The target is a recombinase family protein from Actinomycetes, possibly a single domain of it: MARTAILYARSNRRENVDRQVRELEEWCDRAGVVPVSTVAEVAIGVRASRRCKQVLMDAAAGLADLVLIRDVSRLSEDPAQLEQIIGEHRSRLAISREDRHH

The starting design is a 91-residue minibinder: SEEEEIKKAARYYLKMFLENLELTVKKVKEGEKKLKRLENLIFAVAEYFIEKMGRRESAKEFIRKALELAKKEGIELSEEAKKKLEEILNS

Backbone model:
Amino acid sequence: MARTAILYARSNRRENVDRQVRELEEWCDRAGVVPVSTVAEVAIGVRASRRCKQVLMDAAAGLADLVLIRDVSRLSEDPAQLEQIIGEHRSRLAISREDRHH
Amino acid sequence: SEEEEIKKAARYYLKMFLENLELTVKKVKEGEKKLKRLENLIFAVAEYFIEKMGRRESAKEFIRKALELAKKEGIELSEEAKKKLEEILNS
């Protein structure tokens, strides 16, 4: 059976969120991953939103094999929170721009 | 109770899956997504409910809605997919 993913997209502008979703869907096609849910939000905060945390918890509960994001800053721009999230969820995180740093 | 929480979770997940199903069907109708992506989605969700939640009736409900929506939008599933989905519905 193919692996499954929840797609999570976040930006402060809708057009950027929509672009993230399309990029993640294309990644799924290339990787043979089935996106079973898409969570897209327009948010201006620095920290992980309630929806973001719920996506991570849903995947941890087995709703999908992966949470797919464009890059880790989509989860949080707060370094301490980001470290905690990655430490807890590393095995289920997939990053479409894994080698496109900085 | 645990049973009530499981029922609430299944209802929440079914809603999430149905929303994604509707979007996927529209994109297949518009030619933006291949039919196989819709079929893969249906089976992945059905397997989740059956294998991970032990809720075969939730899987059947999702399949029925998927078939209804595909028919409404004029999307013909492959014969292989139809056969497998009917086996699930009749089990």
């Amino acid at each position: 059976m193919a692996r499954t993913a929840i797609l999570y997209a976040r930006s402060n502008r809708r057009e950027n969120v929509d672009r993230q979703v399309r990029e993640l869907e294309e990644w799924c096609d290339r990787a043979g991953v089935v996106p079973v849910s898409t969570v897209a939000e327009v948010a201006i905060g620095v920290r992980a939103s309630r929806r973001c945390k719920q996506v991570l918890m849903d995947a941890a509960a087995g709703l999908a094999d992966l949470v797919l994001i464009r890059d880790v800053s989509r989860l949080s721009e707060d370094p301490a929170q980001l470290e905690q999230i990655i430490g807890e969820h590393r095995s289920r995180l997939a990053i479409s721009r894994e080698d496109r740093h900085h | 109770s645990e049973e009530e929480e499981i029922k609430k979770a299944a209802r929440y997940y079914l809603k999430m899956f149905l929303e994604n199903l509707e979007l996927t069907v529209k994109k297949v109708k518009e030619g933006e997504k291949k039919l196989k992506r819709l079929e893969n989605l249906i089976f992945a969700v059905a397997e989740y409910f059956i294998e991970k939640m032990g809720r075969r009736e939730s899987a059947k409900e999702f399949i029925r809605k998927a078939l209804e929506l595909a028919k409404k939008e004029g999307i013909e599933l492959s014969e292989e997919a139809k056969k497998k989905l009917e086996e699930i519905l009749n089990s």

The site centres on a nonpolar patch formed by target loop residues V34, P35, V36 and L63. Nearby lie M1, G62, the strand residues S37 and T38, and the acidic E25, D29, D58 and D65. The binder covers this surface with its first two helices and the loop between them.

All structures and outcomes here are computed, not measured, with binding changes reflecting how a structure prediction model rates each variant's interface. Each mutant is compared with its parent, the best design up to that point.

## Position 16

What happens when M16I puts a branched side chain in the binder's first helix? Predicted binding is improved. Both methionine and isoleucine rest against target L63, so the partner stays the same. Isoleucine is shorter and less flexible, and it may present a better-defined surface to the leucine. M16I is carried forward.

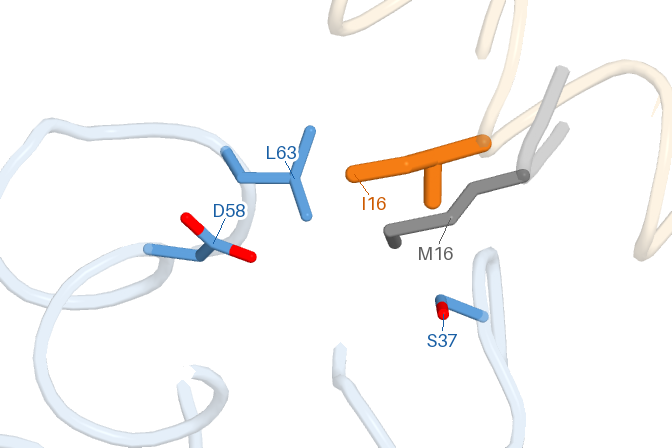
M16I near target S37, D58 and L63, with the old side chain in gray, the new one in orange and target residues in blue. Each close-up shows one of several predicted models, with close polar atoms joined by dashes; the text goes by what most predictions agree on, which may be fewer bonds.

## Position 9

How does A9L, earlier in the same helix, affect the design? It is predicted to boost binding. Neither alanine nor leucine holds a lasting contact with the target, but binder Y48 gains a hydrogen bond to the backbone of target G62. The larger side chain may act indirectly, by adjusting how the binder's helices sit together. A9L joins the parent.

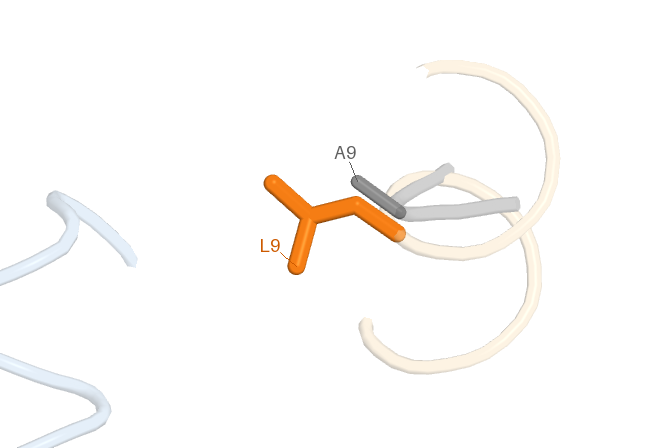
A9L, with no target residue close enough to be drawn.

## Position 13

What does Y13I do in the first helix? It is predicted to diminish binding sharply. The parent's tyrosine lies against target L63, whereas the mutant cannot be placed on the target with confidence, so its contacts are unknown. Isoleucine is hydrophobic too, but it may lack the reach and broad face of the ring. Y13 stays.

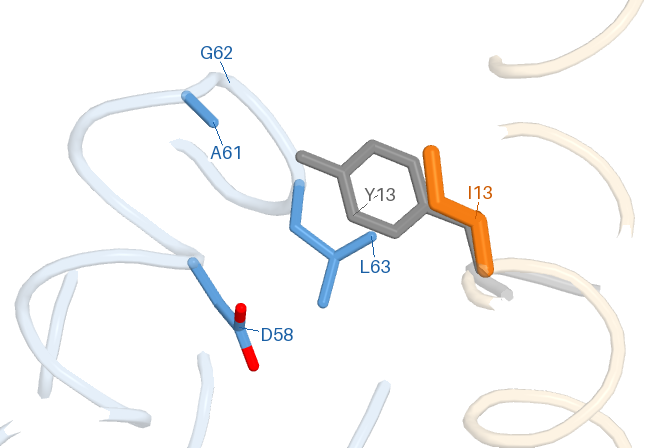
Y13I near target D58, A61, G62 and L63.

## Positions 12 and 48

What follows when Y12F+Y48F removes a hydroxyl from each of the first two helices? Predicted binding is reduced. Binder Y12 leans on target D58 and hydrogen-bonds to it, while F12 only grazes it. Binder Y48 touches target G62 and L63 and hydrogen-bonds to the G62 backbone, while F48 keeps just the L63 contact.

The lost hydrogen bonds are a likely cause, although this mutant cannot show which substitution matters more. Both tyrosines are kept.

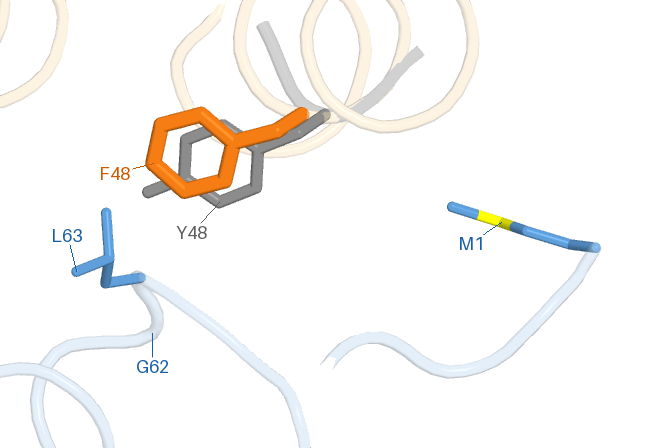
The Y48F substitution near target M1, G62 and L63.

## Position 37

How does the second helix respond to R37L? The substitution is predicted to be damaging. Arginine forms salt bridges with target E25 and D29, which leucine exchanges for a nonpolar contact with P35. Elsewhere, binder K33 loses its bridge to target E25, and binder V45 loses touch with target V36. This acidic edge appears to favor a positive partner, and the parent keeps R37.

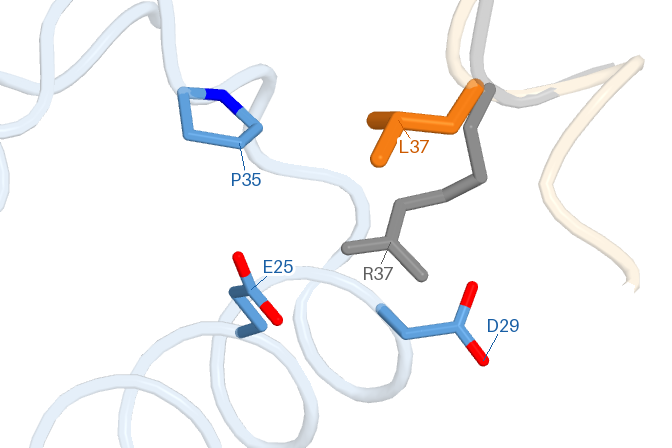
R37L near target E25, D29 and P35.

## Position 17

What comes of F17M, which replaces a ring in the first helix with a flexible chain? Predicted binding is greatly reduced. Phenylalanine spans target V36 and L63, but methionine reaches only L63, and binder I16 loses its own contact with that leucine.

Binder Y13 gains contact with target D58 and a hydrogen bond to its backbone, without making up the loss. The ring probably fills the space between V36 and L63 in a way methionine cannot, and F17 remains.

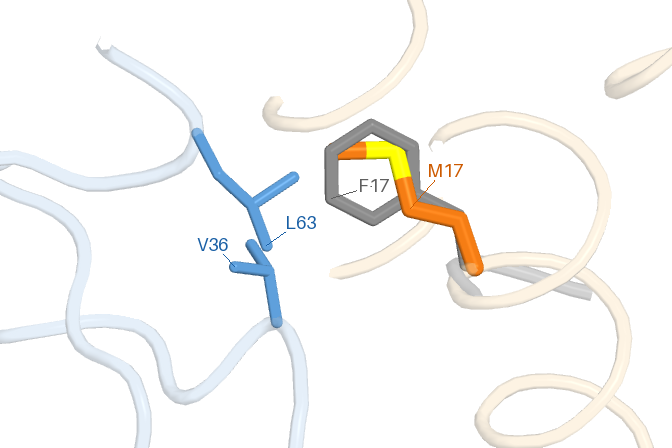
F17M near target V36 and L63.

## Position 20

What is the effect of N20H, further along the first helix? It is predicted to be advantageous. Asparagine hydrogen-bonds to the backbone of target P35 and V36 and touches V36 and S37. Histidine gives up the V36 hydrogen bond but keeps the rest, while also settling against P35 and hydrogen-bonding to T38.

Its ring combines a flat surface with polar nitrogens, which seems to suit this partly polar stretch where loop turns into strand. N20H is carried forward.

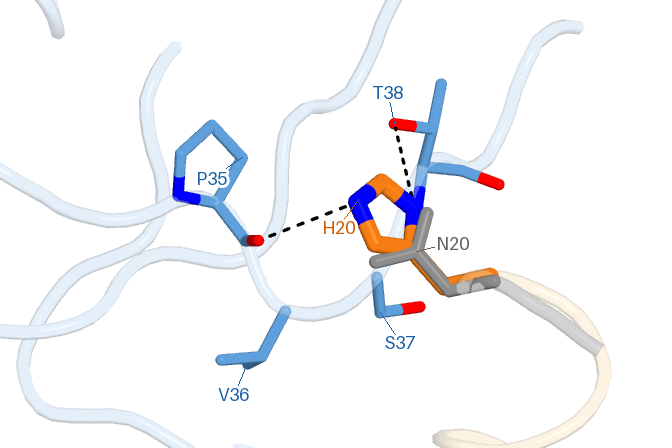
N20H near target P35, V36, S37 and T38.

## Position 12

How does the first helix fare with Y12D? Predicted binding is reduced. Tyrosine rests on target D58 and hydrogen-bonds to it, whereas aspartate makes no persistent contact with the target. It is much shorter, and its negative charge is a poor match for D58. Like the earlier double mutant, this fits a need for a hydrogen-bond donor with enough reach. Y12 is retained.

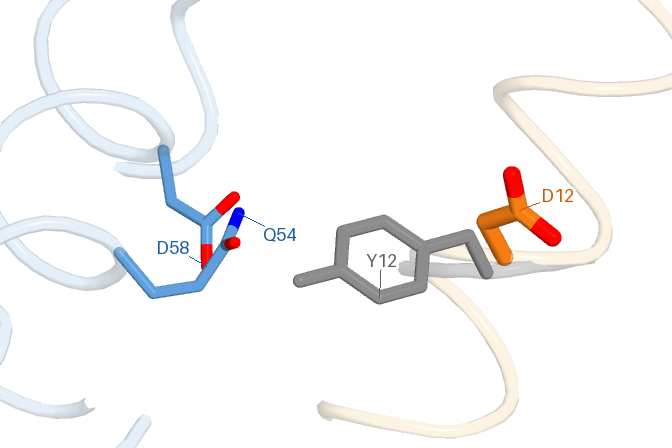
Y12D near target Q54 and D58.

## Position 41

What happens with L41Y in the second helix? It is predicted to be severely damaging. Leucine sits against target V36, in the heart of the nonpolar patch, and with tyrosine the model finds no reliable arrangement of the complex. A longer, rigid side chain with a polar tip may simply not fit there. The parent keeps L41.

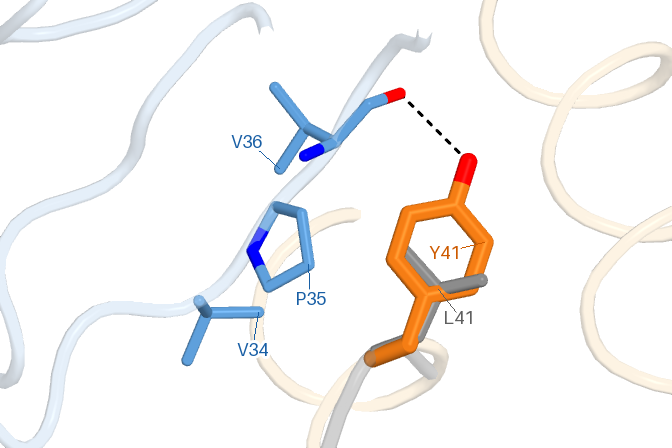
L41Y near target V34, P35 and V36.

## Positions 16 and 27

What does I16V+K27E do to the design? These first-helix substitutions are together predicted to diminish binding greatly. In the parent, I16 touches target L63 and K27 forms a salt bridge with target E25. The mutant's placement is too uncertain to read contacts from.

Valine shortens the reach toward L63, and glutamate puts a negative charge near E25. Either or both could be responsible, and neither is adopted.

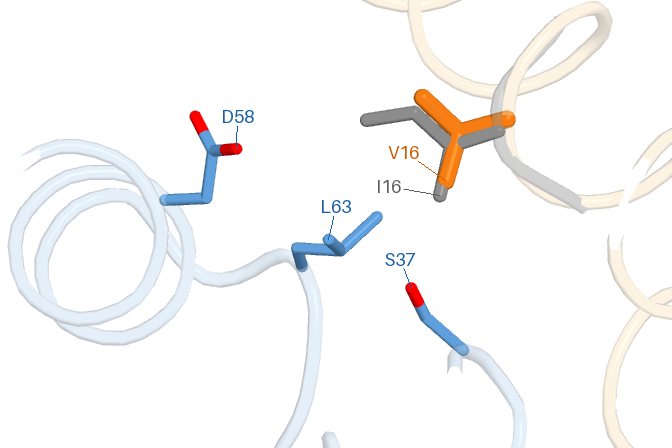
I16V near target S37, D58 and L63, with the mutant laid onto the parent's pose.

## Position 32

What is the result of E32R, a charge reversal in the loop between the first two helices? Predicted binding is essentially unchanged. Neither glutamate nor arginine engages the target consistently. Although the site has an acidic edge, extra positive charge seems to bring little when it finds no partner. The parent stays as it is.

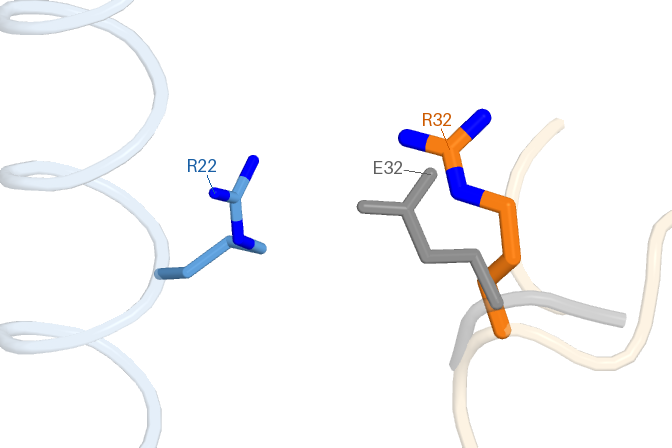
E32R near target R22.

## Position 47

How does E47W play out in the second helix? It is predicted to be tolerated, with no clear gain. Glutamate and tryptophan both lie against target M1. That residue begins the chain and may be mobile, which could explain why offering it a large aromatic surface achieves so little. E47 is kept.

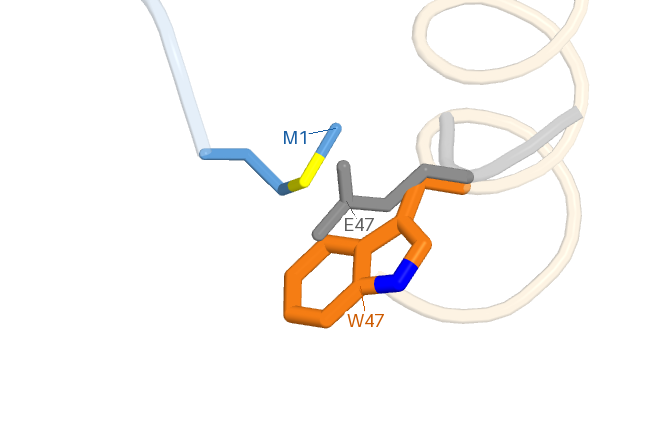
E47W near target M1.

## Position 17 again

What if F17W puts a larger ring in the first helix? Predicted binding is drastically reduced. The parent's phenylalanine contacts target V36 and L63, while the tryptophan mutant has no trustworthy docked position. Taken with F17M, this suggests a space with a strict shape, which methionine underfills and tryptophan overcrowds. F17 stays in the parent.

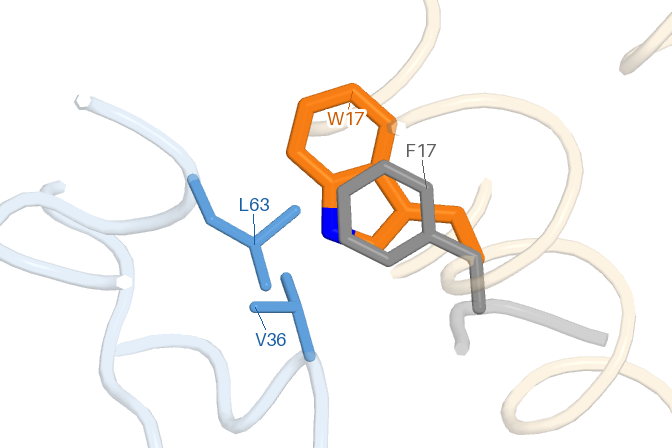
F17W near target V36 and L63.

## Position 44

What does A44Y bring to the second helix? It is predicted to diminish binding substantially. Alanine sits against target V34, while tyrosine leaves V34 and reaches T4 and V36. Binder R37 picks up a contact with target P35, and binder E47 loses its contact with target M1.

These shifts suggest that the bulky ring displaces a helix that alanine allows to lie close, so new contacts need not mean a better fit. A44 is retained.

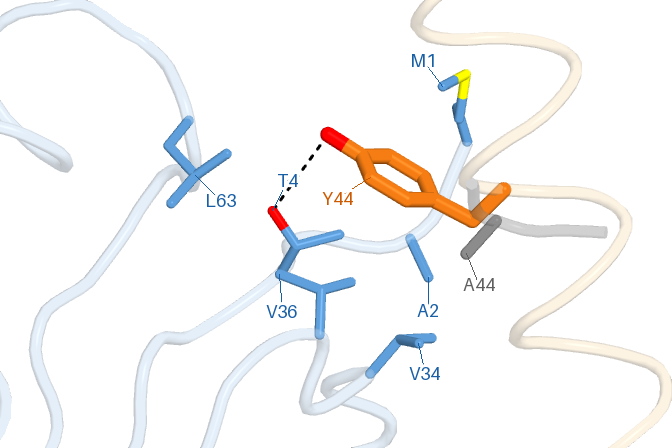
A44Y near target M1, A2, T4, V34, V36 and L63.

## Position 47 again

What happens when E47D shortens this second-helix side chain but keeps its charge? Predicted binding is about the same. Aspartate no longer maintains the contact that glutamate makes with target M1. Since neither enlarging nor shortening the residue matters much, that contact probably contributes little. The parent is left unchanged.

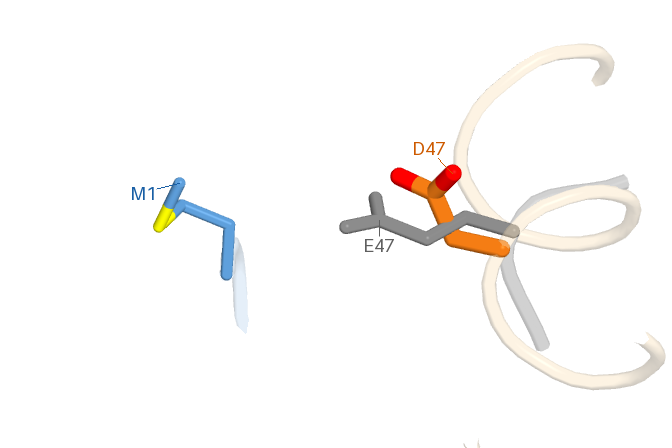
E47D near target M1.

## Position 67

How does L67E, in the binder's third helix, affect the complex? It is predicted to be tolerated, leaving binding much as it was. Neither leucine nor glutamate has a regular partner on the target, which fits the lack of effect. The outcome says little about the stability of the binder's own fold, and L67 is kept.

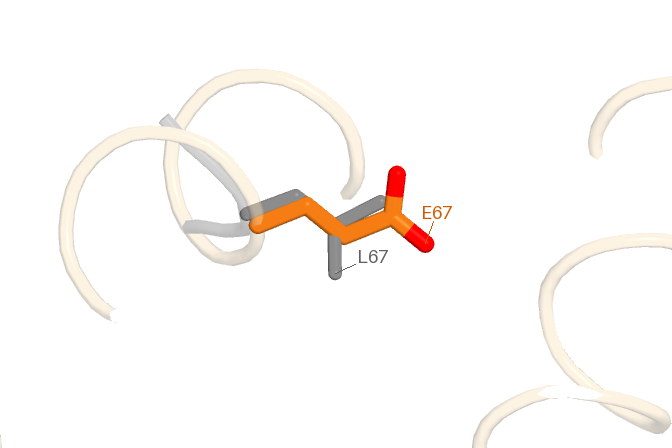
L67E, with no target residue near enough to appear.

## Positions 33 and 40

What comes of K33R+N40E, in the connecting loop and the second helix? The pair is predicted to boost binding. Binder K33 forms a salt bridge with target E25, whereas R33 lies along E25 and bridges to D29. At binder position 40, asparagine and glutamate alike only brush target V34.

Arginine's longer reach and broad charged group may suit the two acids, but neither substitution is tested alone, so the gain belongs to the pair. Both are carried forward.

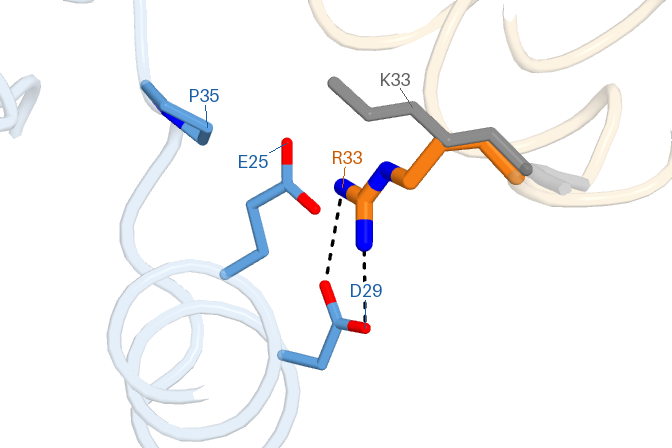
The K33R substitution near target E25, D29 and P35.

## The resulting design

The best design overall carries A9L+M16I+N20H+K33R+N40E. Its predicted binding is greatly improved over the start, and its interface is modelled with confidence.

Its sequence is: SEEEEIKKLARYYLKIFLEHLELTVKKVKEGERKLKRLEELIFAVAEYFIEKMGRRESAKEFIRKALELAKKEGIELSEEAKKKLEEILNS

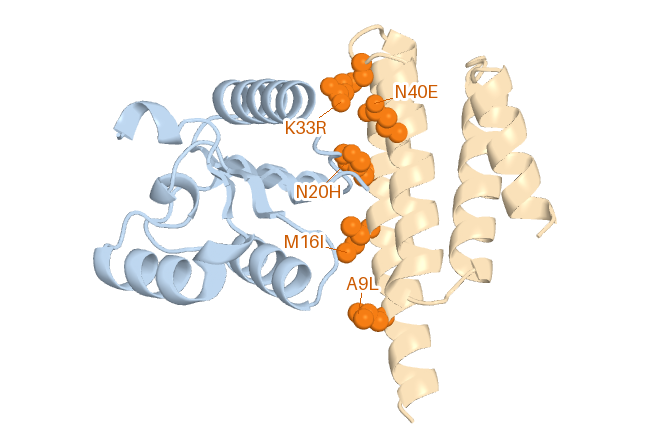
The whole final complex, with the target in pale blue, the binder in pale orange and side chains that differ from the start as orange spheres.

## What this target wants

The predictions favor a closely fitted nonpolar centre. Binder F17 spans target V36 and L63, with Y13 and I16 against L63, L41 and V45 against V36, and the small A44 against V34. Shape appears to matter as much as hydrophobicity, with tyrosine preferred at 13, isoleucine at 16 and phenylalanine at 17. Behind the contact surface, leucine is favored over alanine at 9.

Around this centre, the predictions favor rings that can hydrogen-bond: binder Y12 to target D58, H20 to T38 and the P35 backbone, and Y48 to the G62 backbone. The target's acidic edges are met by long, positive side chains. In the final model, binder K27 pairs with target E25, R33 and R37 with D29, and K52 with D65, although R33 is tested only alongside E40, and K52 is never varied.

The changes to avoid, by these predictions, are bulky rings at binder positions 41 and 44, methionine or tryptophan at 17, isoleucine at 13, aspartate at 12 and leucine at 37. The pairs Y12F+Y48F and I16V+K27E are also disfavored. Positions 32, 47 and 67 tolerate the substitutions tried, with no clear predicted gain.